The target, a DUF2703 domain-containing protein from Thermovirga, has this sequence: MNKIIIRHYSATAPRCQPVDQTIDTLQKVVSEMNPKLENIGFNLELELIRDDKCKVEDINKVTLSCQEMDFEETPLEEIIGVPVDMELCPCQEGSGECRALVVEGKAFQSLPPGLILDGILRVAFSALEQLGGGCGHSCDGCHGCGG

The starting design is an antibody Fv: VH: QVQLQQSDAELVKPGASVKISCKASGYRLPLLSLHWAKQKPEQGLEWIGYINLGSGNTKYNEKFKGKATLTADKSSSTAYMQLNSLTSEDSAVYFCKRRAFHHWGQGTTLTVSS VL: DIQMTQSPASLSVSVGETVTITCRASENIGFLLAWYQQKQGKSPQLLVYAADFLADGVPSRFSGSGSGTQYSLKINSLQSEDFGSYYCQHESARTITFGGGTRLEIK

The site is largely helical. One stretch, from Pro113 to Gln130, mixes hydrophobic side chains with the charged Asp118, Arg122 and Glu129. Nearby lie Met33, Lys36 and Leu37, and another patch around Phe71 and Ile79.

Antibody residues are marked HC (heavy chain) or LC (light chain), and unmarked residues belong to the target. Numbering runs sequentially along each chain. All structures, and all verdicts on whether binding rises, falls or holds, are computed rather than measured. Each step is compared with the working design, the best one so far.

The first step changes LC Ala93 to Phe in CDR-L3, where the alanine rests against Leu128. This is predicted to be damaging. No reliable complex emerges, possibly because the ring needs more room than the methyl group did.

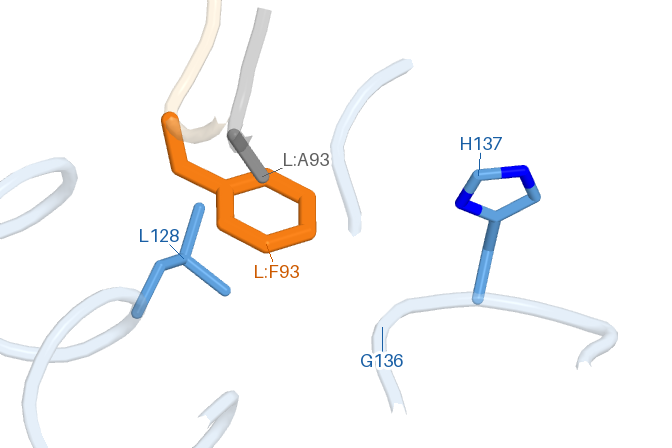
LC Ala93 to Phe near Leu128, with the old side chain gray, the new one orange and target residues blue. Here and below, any dashes link polar atoms that lie close in one sampled model; only those that persist from model to model count as bonds in the text.

Next comes HC Phe101 to Ala, removing a CDR-H3 ring that lies against Asp118. The substitution is predicted to be damaging, and the binding mode becomes uncertain. The ring may fill interface space or support its loop.

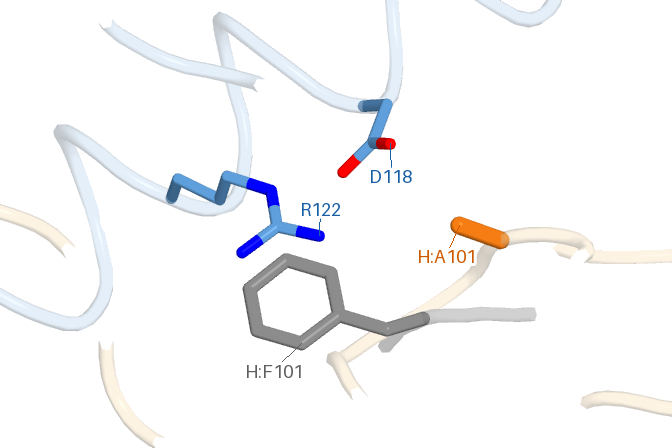
HC Phe101 to Ala, with Asp118 and Arg122.

The third step combines HC Arg28 to Glu, HC Tyr50 to Glu and HC Arg98 to Tyr. The old residues respectively graze Glu78, pack against Glu129 and lean on the like-charged Arg122. Together the changes are predicted to be damaging, leaving no dependable pose. Placing acids near target glutamates could cause repulsion, but no single substitution can be blamed.

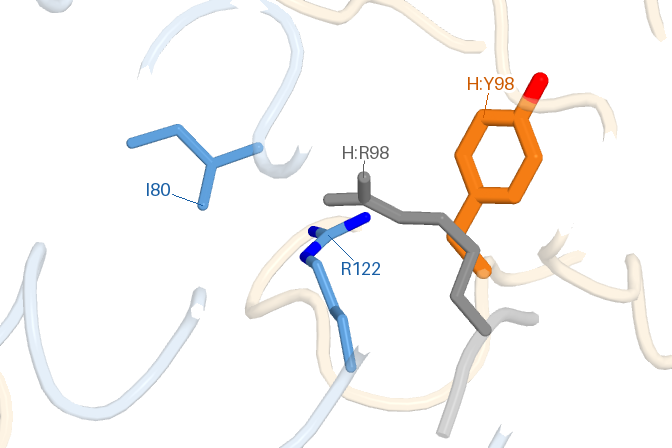
HC Arg98 to Tyr, with Ile80 and Arg122.

Another combination takes HC Arg28 to Phe, HC Pro30 to Thr and HC His102 to Phe. The arginine skims Glu78, the proline has no stable contact, and the histidine just reaches Asp118. This set is predicted to be advantageous, and it enters the working design. HC Phe28 packs against Phe71, HC Thr30 brushes Ser126, and HC Phe102 settles against Asp118. Glu129 gains hydrogen bonds from HC Tyr50 and HC Asn52 while losing that from HC His35. Fuller packing plausibly helps, though the credit belongs to the group.

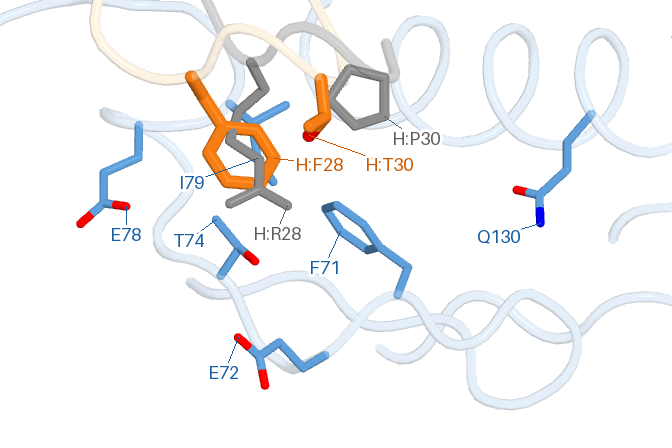
HC Arg28 to Phe and HC Pro30 to Thr, with Phe71, Glu78 and Gln130.

HC Tyr50 to Arg replaces a CDR-H2 residue that now both packs against Glu129 and hydrogen-bonds to it. The swap is predicted to be damaging. Arginine forms a salt bridge with Glu129, but this apparently cannot make up for losing the flat, rigid ring.

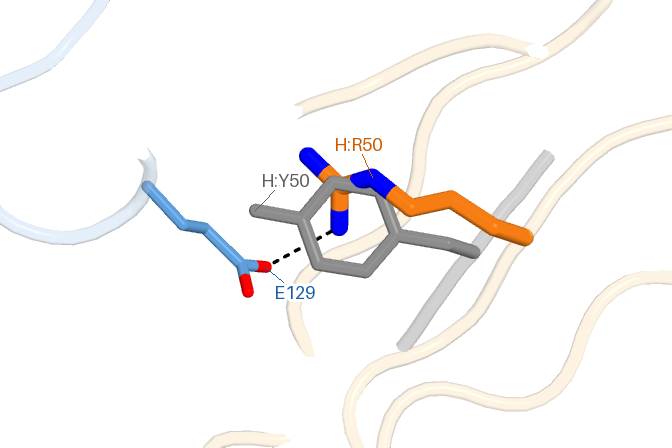
HC Tyr50 to Arg beside Glu129.

In CDR-L3, LC Arg94 to Leu alters a side chain that only skirts Glu129, Gly132, Gly133 and Gly136. The change is predicted to be damaging. Leucine packs against Gly132, but the antibody shifts, losing the HC Tyr50 bond to Glu129 and the LC Ala93 contact with Leu128. A positive charge may suit this acidic neighborhood better.

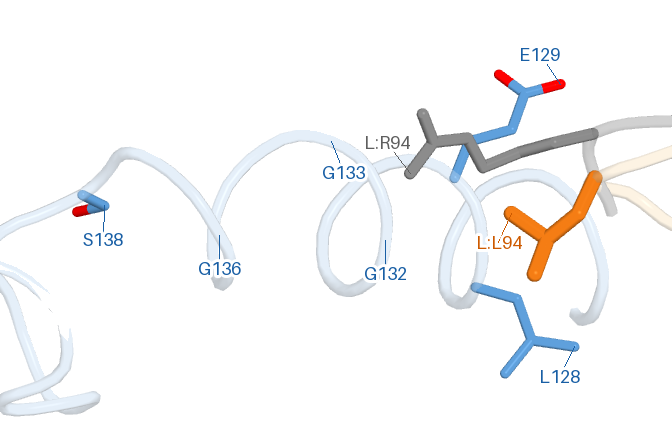
LC Arg94 to Leu, with Leu128, Glu129 and Gly132.

HC Arg99 to Lys concerns a CDR-H3 residue that packs against Phe125, hydrogen-bonds to its backbone and forms a salt bridge with Glu129. Although it preserves charge, it is predicted to be severely damaging. The complex cannot be modelled with confidence. Lysine lacks arginine's flat, branched tip, so shape and hydrogen-bond geometry may matter more than charge.

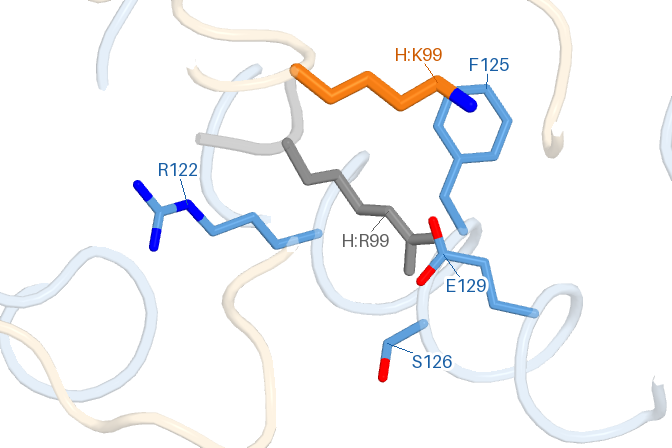
HC Arg99 to Lys, with Phe125 and Glu129.

The next step joins HC Phe28 to Pro, LC Phe53 to Met and LC Arg94 to Ser. The first ring contacts Phe71, the second Glu32 and Met33, and the arginine lies loosely by Glu129. The trio is predicted to be highly damaging, with no trustworthy pose. Lost aromatic packing is a plausible cause, but the effects cannot be separated.

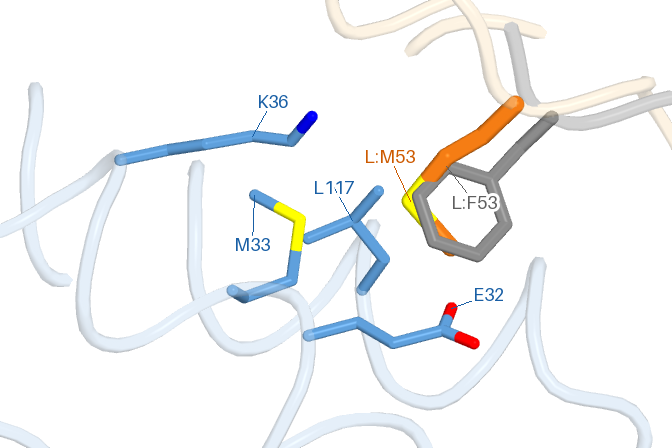
LC Phe53 to Met, with Glu32, Met33, Lys36 and Leu117.

LC Arg94 to Lys revisits that light contact with Glu129 and the nearby glycines. It is predicted to be advantageous and is carried forward. Lysine packs against Glu129, and the pose adjusts, bringing HC Ala100 onto Leu121 while HC Arg99 loses its bond to the Phe125 backbone. A slimmer side chain that stays positive may simply fit better.

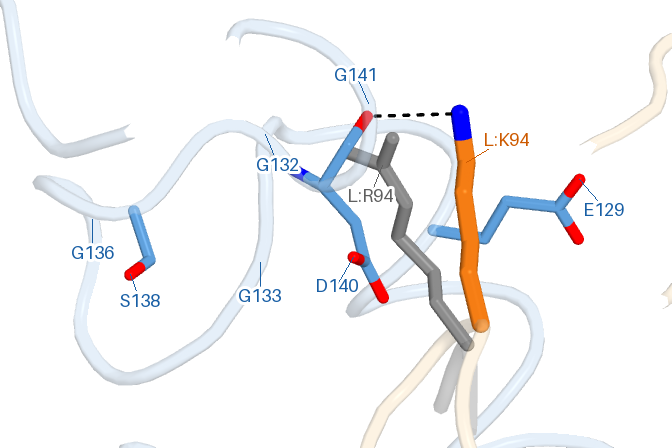
LC Arg94 to Lys, with Glu129, Gly132 and Gly133.

In CDR-L2, LC Asp56 to Pro replaces a residue that touches Pro112 and hydrogen-bonds to the Gly114 backbone. This is predicted to be very damaging. Proline meets Phe108 and Leu115 in a shifted pose, which sacrifices the HC Tyr50 bond to Glu129 and the HC Ala100 contact with Leu121. The aspartate's hydrogen bond may help keep the antibody in register.

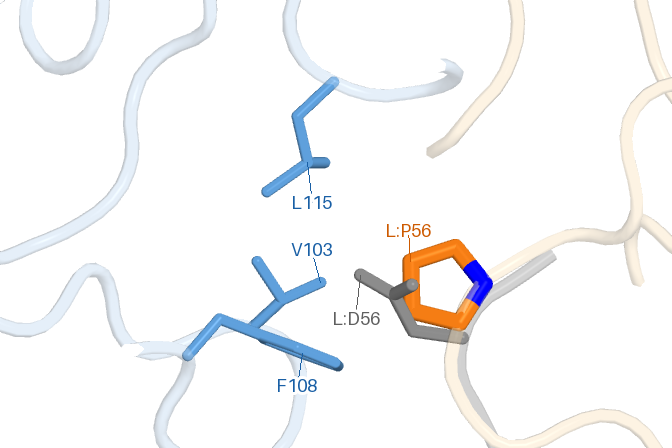
LC Asp56 to Pro, with Phe108 and Leu115 and the old binder overlaid on the new pose.

HC Arg99 to Gln neutralizes the residue now packing against Phe125 and Ser126 and pairing with Glu129. The substitution is predicted to be advantageous, so the working design adopts it. Glutamine keeps the Phe125 contact and hydrogen-bonds to Glu129, while the HC Leu31 backbone gains a bond to Arg122. Like arginine, and unlike lysine, glutamine ends in a planar hydrogen-bonding group, which it may bury more cheaply for being uncharged.

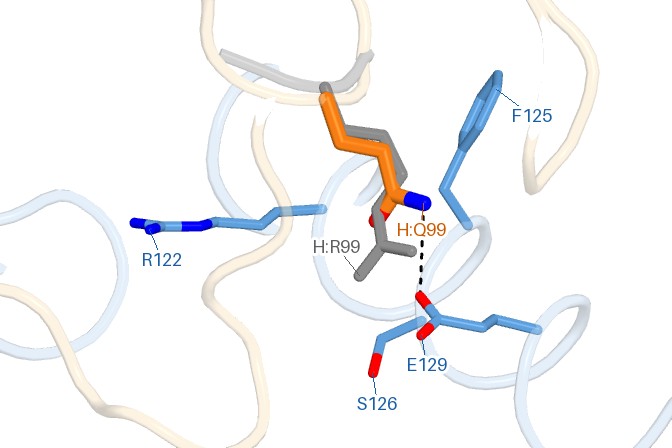
HC Arg99 to Gln, with Arg122, Phe125 and Glu129.

HC Phe28 to Trp, HC Arg98 to Tyr and LC Phe31 to Leu are then made together. HC Phe28 contacts Phe71, HC Arg98 forms a salt bridge with Asp118 beside Arg122, and LC Phe31 covers Lys36, Leu37 and Ile40. The combination is predicted to be damaging. Tryptophan extends to Thr74 and Glu78, but tyrosine forfeits the salt bridge and leucine retains only Lys36. The HC Gln99 bond to Glu129 also disappears. These losses probably outweigh the added packing.

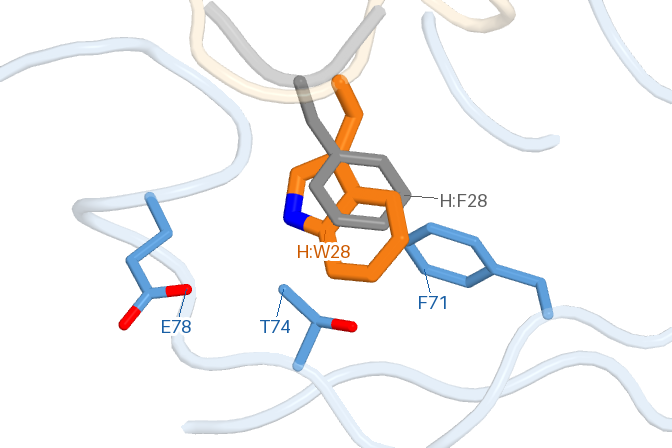
HC Phe28 to Trp, with Phe71, Thr74 and Glu78.

HC Tyr50 to Phe removes the hydroxyl from a ring that packs against and hydrogen-bonds to Glu129. This is predicted to be tolerated, with about the same binding, and the working design keeps tyrosine. Phenylalanine preserves the packing without the bond. Together with the arginine result, this suggests that the ring is what counts.

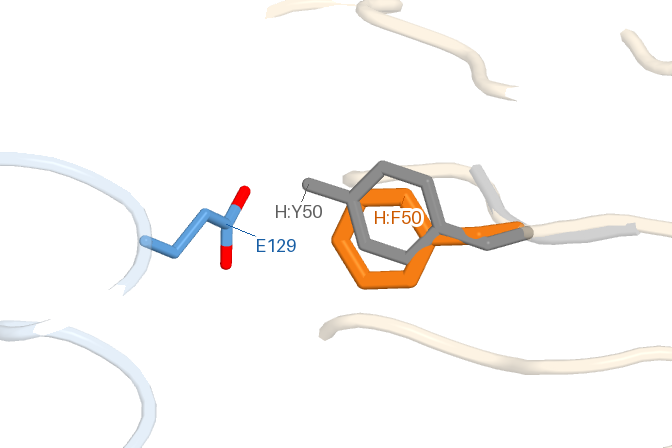
HC Tyr50 to Phe beside Glu129.

HC Ala100 to Gly deletes a CDR-H3 methyl group nestled against Leu121 and Phe125. That small change is predicted to be severely damaging. Glycine hardly reaches Phe125, and the bonds from HC Gln99 to Glu129 and HC Leu31 to Arg122 are lost. It probably leaves a cavity and loosens the loop.

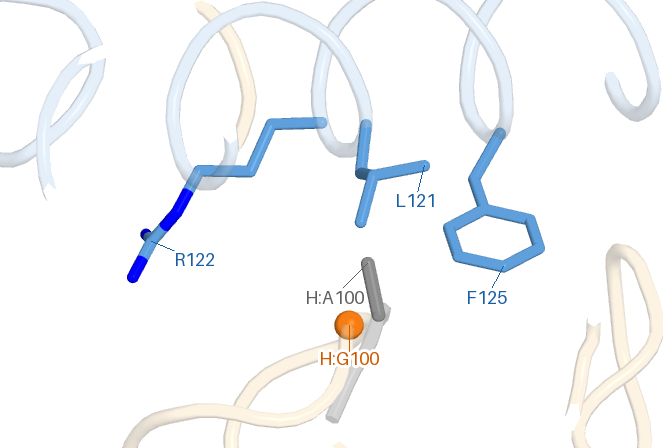
HC Ala100 to Gly, with Leu121 and Phe125.

Another step groups HC Tyr27 to Arg, HC His103 to Lys and LC Asp56 to Ala. The tyrosine packs against Ile80 and Arg122, the histidine hydrogen-bonds to Asp118, and the aspartate engages Pro112 and Gly114. The set is predicted to be strongly damaging. HC Lys103 forms a salt bridge with Glu104 instead, while the other new residues make no lasting contact. Any of these lost interactions could be responsible.

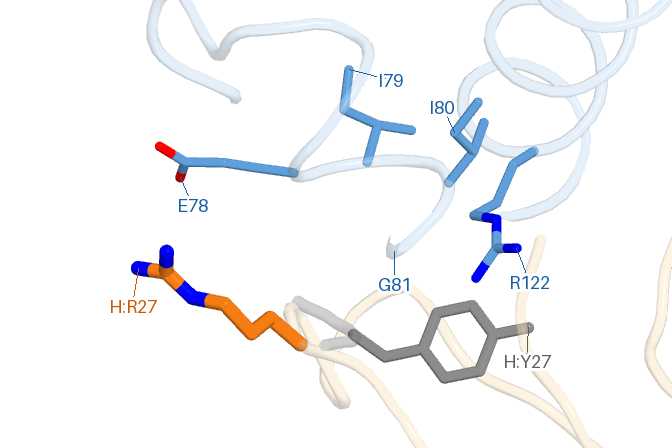
HC Tyr27 to Arg, with Ile79, Ile80 and Arg122.

LC Phe53 to Pro removes a CDR-L2 ring spanning Glu32, Met33, Lys36 and Leu117. It is predicted to be highly damaging. Proline only grazes Met33 and Lys36, and the more distant HC Gln99 bond to Glu129 breaks. Lost coverage and a constrained backbone may both contribute.

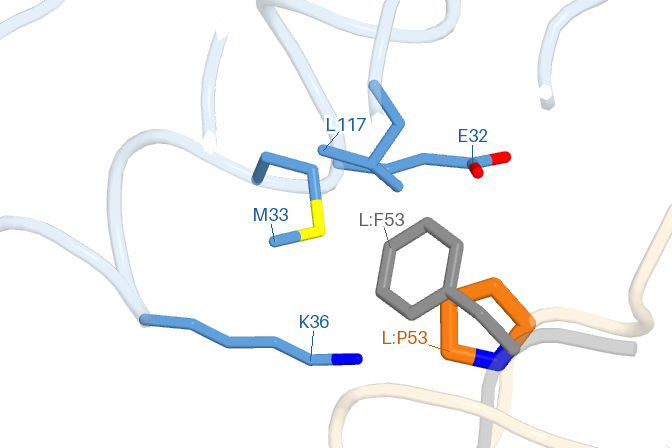
LC Phe53 to Pro, with Glu32, Met33, Lys36 and Leu117.

HC Asn52 to Met changes a CDR-H2 residue that touches and hydrogen-bonds to Glu129. The substitution is predicted to be damaging. Methionine still packs there but offers no hydrogen bond, probably leaving the carboxylate less well satisfied.

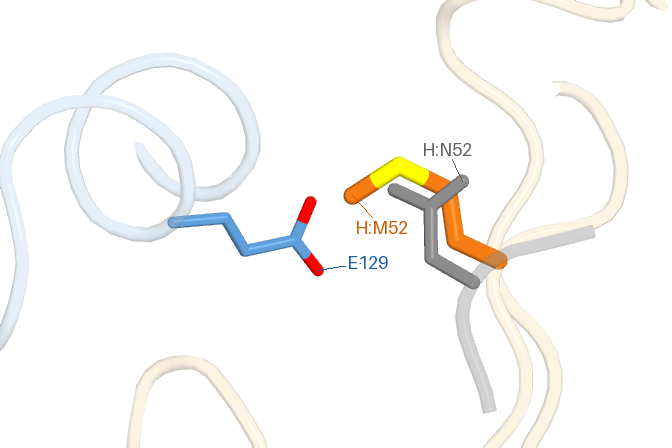
HC Asn52 to Met beside Glu129.

The best design overall carries HC Arg28 to Phe, HC Pro30 to Thr, HC Arg99 to Gln, HC His102 to Phe and LC Arg94 to Lys. Its interface is modelled confidently, and it is predicted to bind far better than the starting design.

Its sequence is: VH: QVQLQQSDAELVKPGASVKISCKASGYFLTLLSLHWAKQKPEQGLEWIGYINLGSGNTKYNEKFKGKATLTADKSSSTAYMQLNSLTSEDSAVYFCKRQAFFHWGQGTTLTVSS VL: DIQMTQSPASLSVSVGETVTITCRASENIGFLLAWYQQKQGKSPQLLVYAADFLADGVPSRFSGSGSGTQYSLKINSLQSEDFGSYYCQHESAKTITFGGGTRLEIK

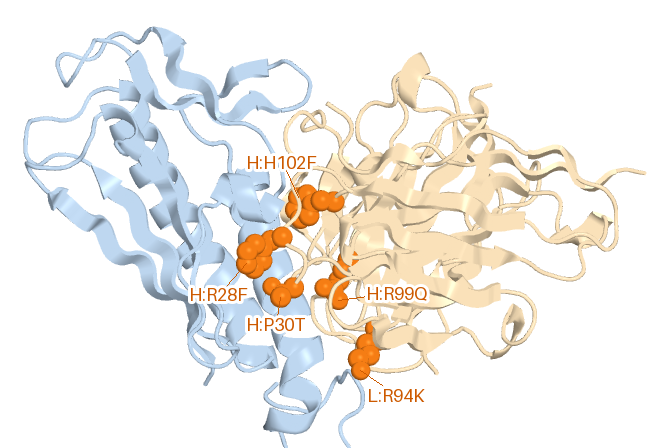
The final complex, with the target pale blue, the binder pale orange and side chains that differ from the start as orange spheres.

For this target, the predictions favor close packing over Leu121 and Phe125, supplied by the small HC Ala100 and the aromatic HC Phe101. Around Glu129 they favor neutral hydrogen-bond donors at HC 52 and HC 99, an aromatic ring at HC 50 and lysine at LC 94. The Met33 and Lys36 patch suits the ring of LC Phe53, and the Gly114 backbone suits the hydrogen bond from LC Asp56. Rings at HC 27, 28 and 102 and LC 31, and HC Arg98 pairing with Asp118, also appear useful, though these were only varied in combination.

The predictions argue against bulk at LC 93, leucine at LC 94, proline at LC 53 or 56, and trimming HC 100 or 101. They also discourage choosing Glu129's partners by charge alone, since arginine at HC 50 and lysine at HC 99 are both expected to weaken binding.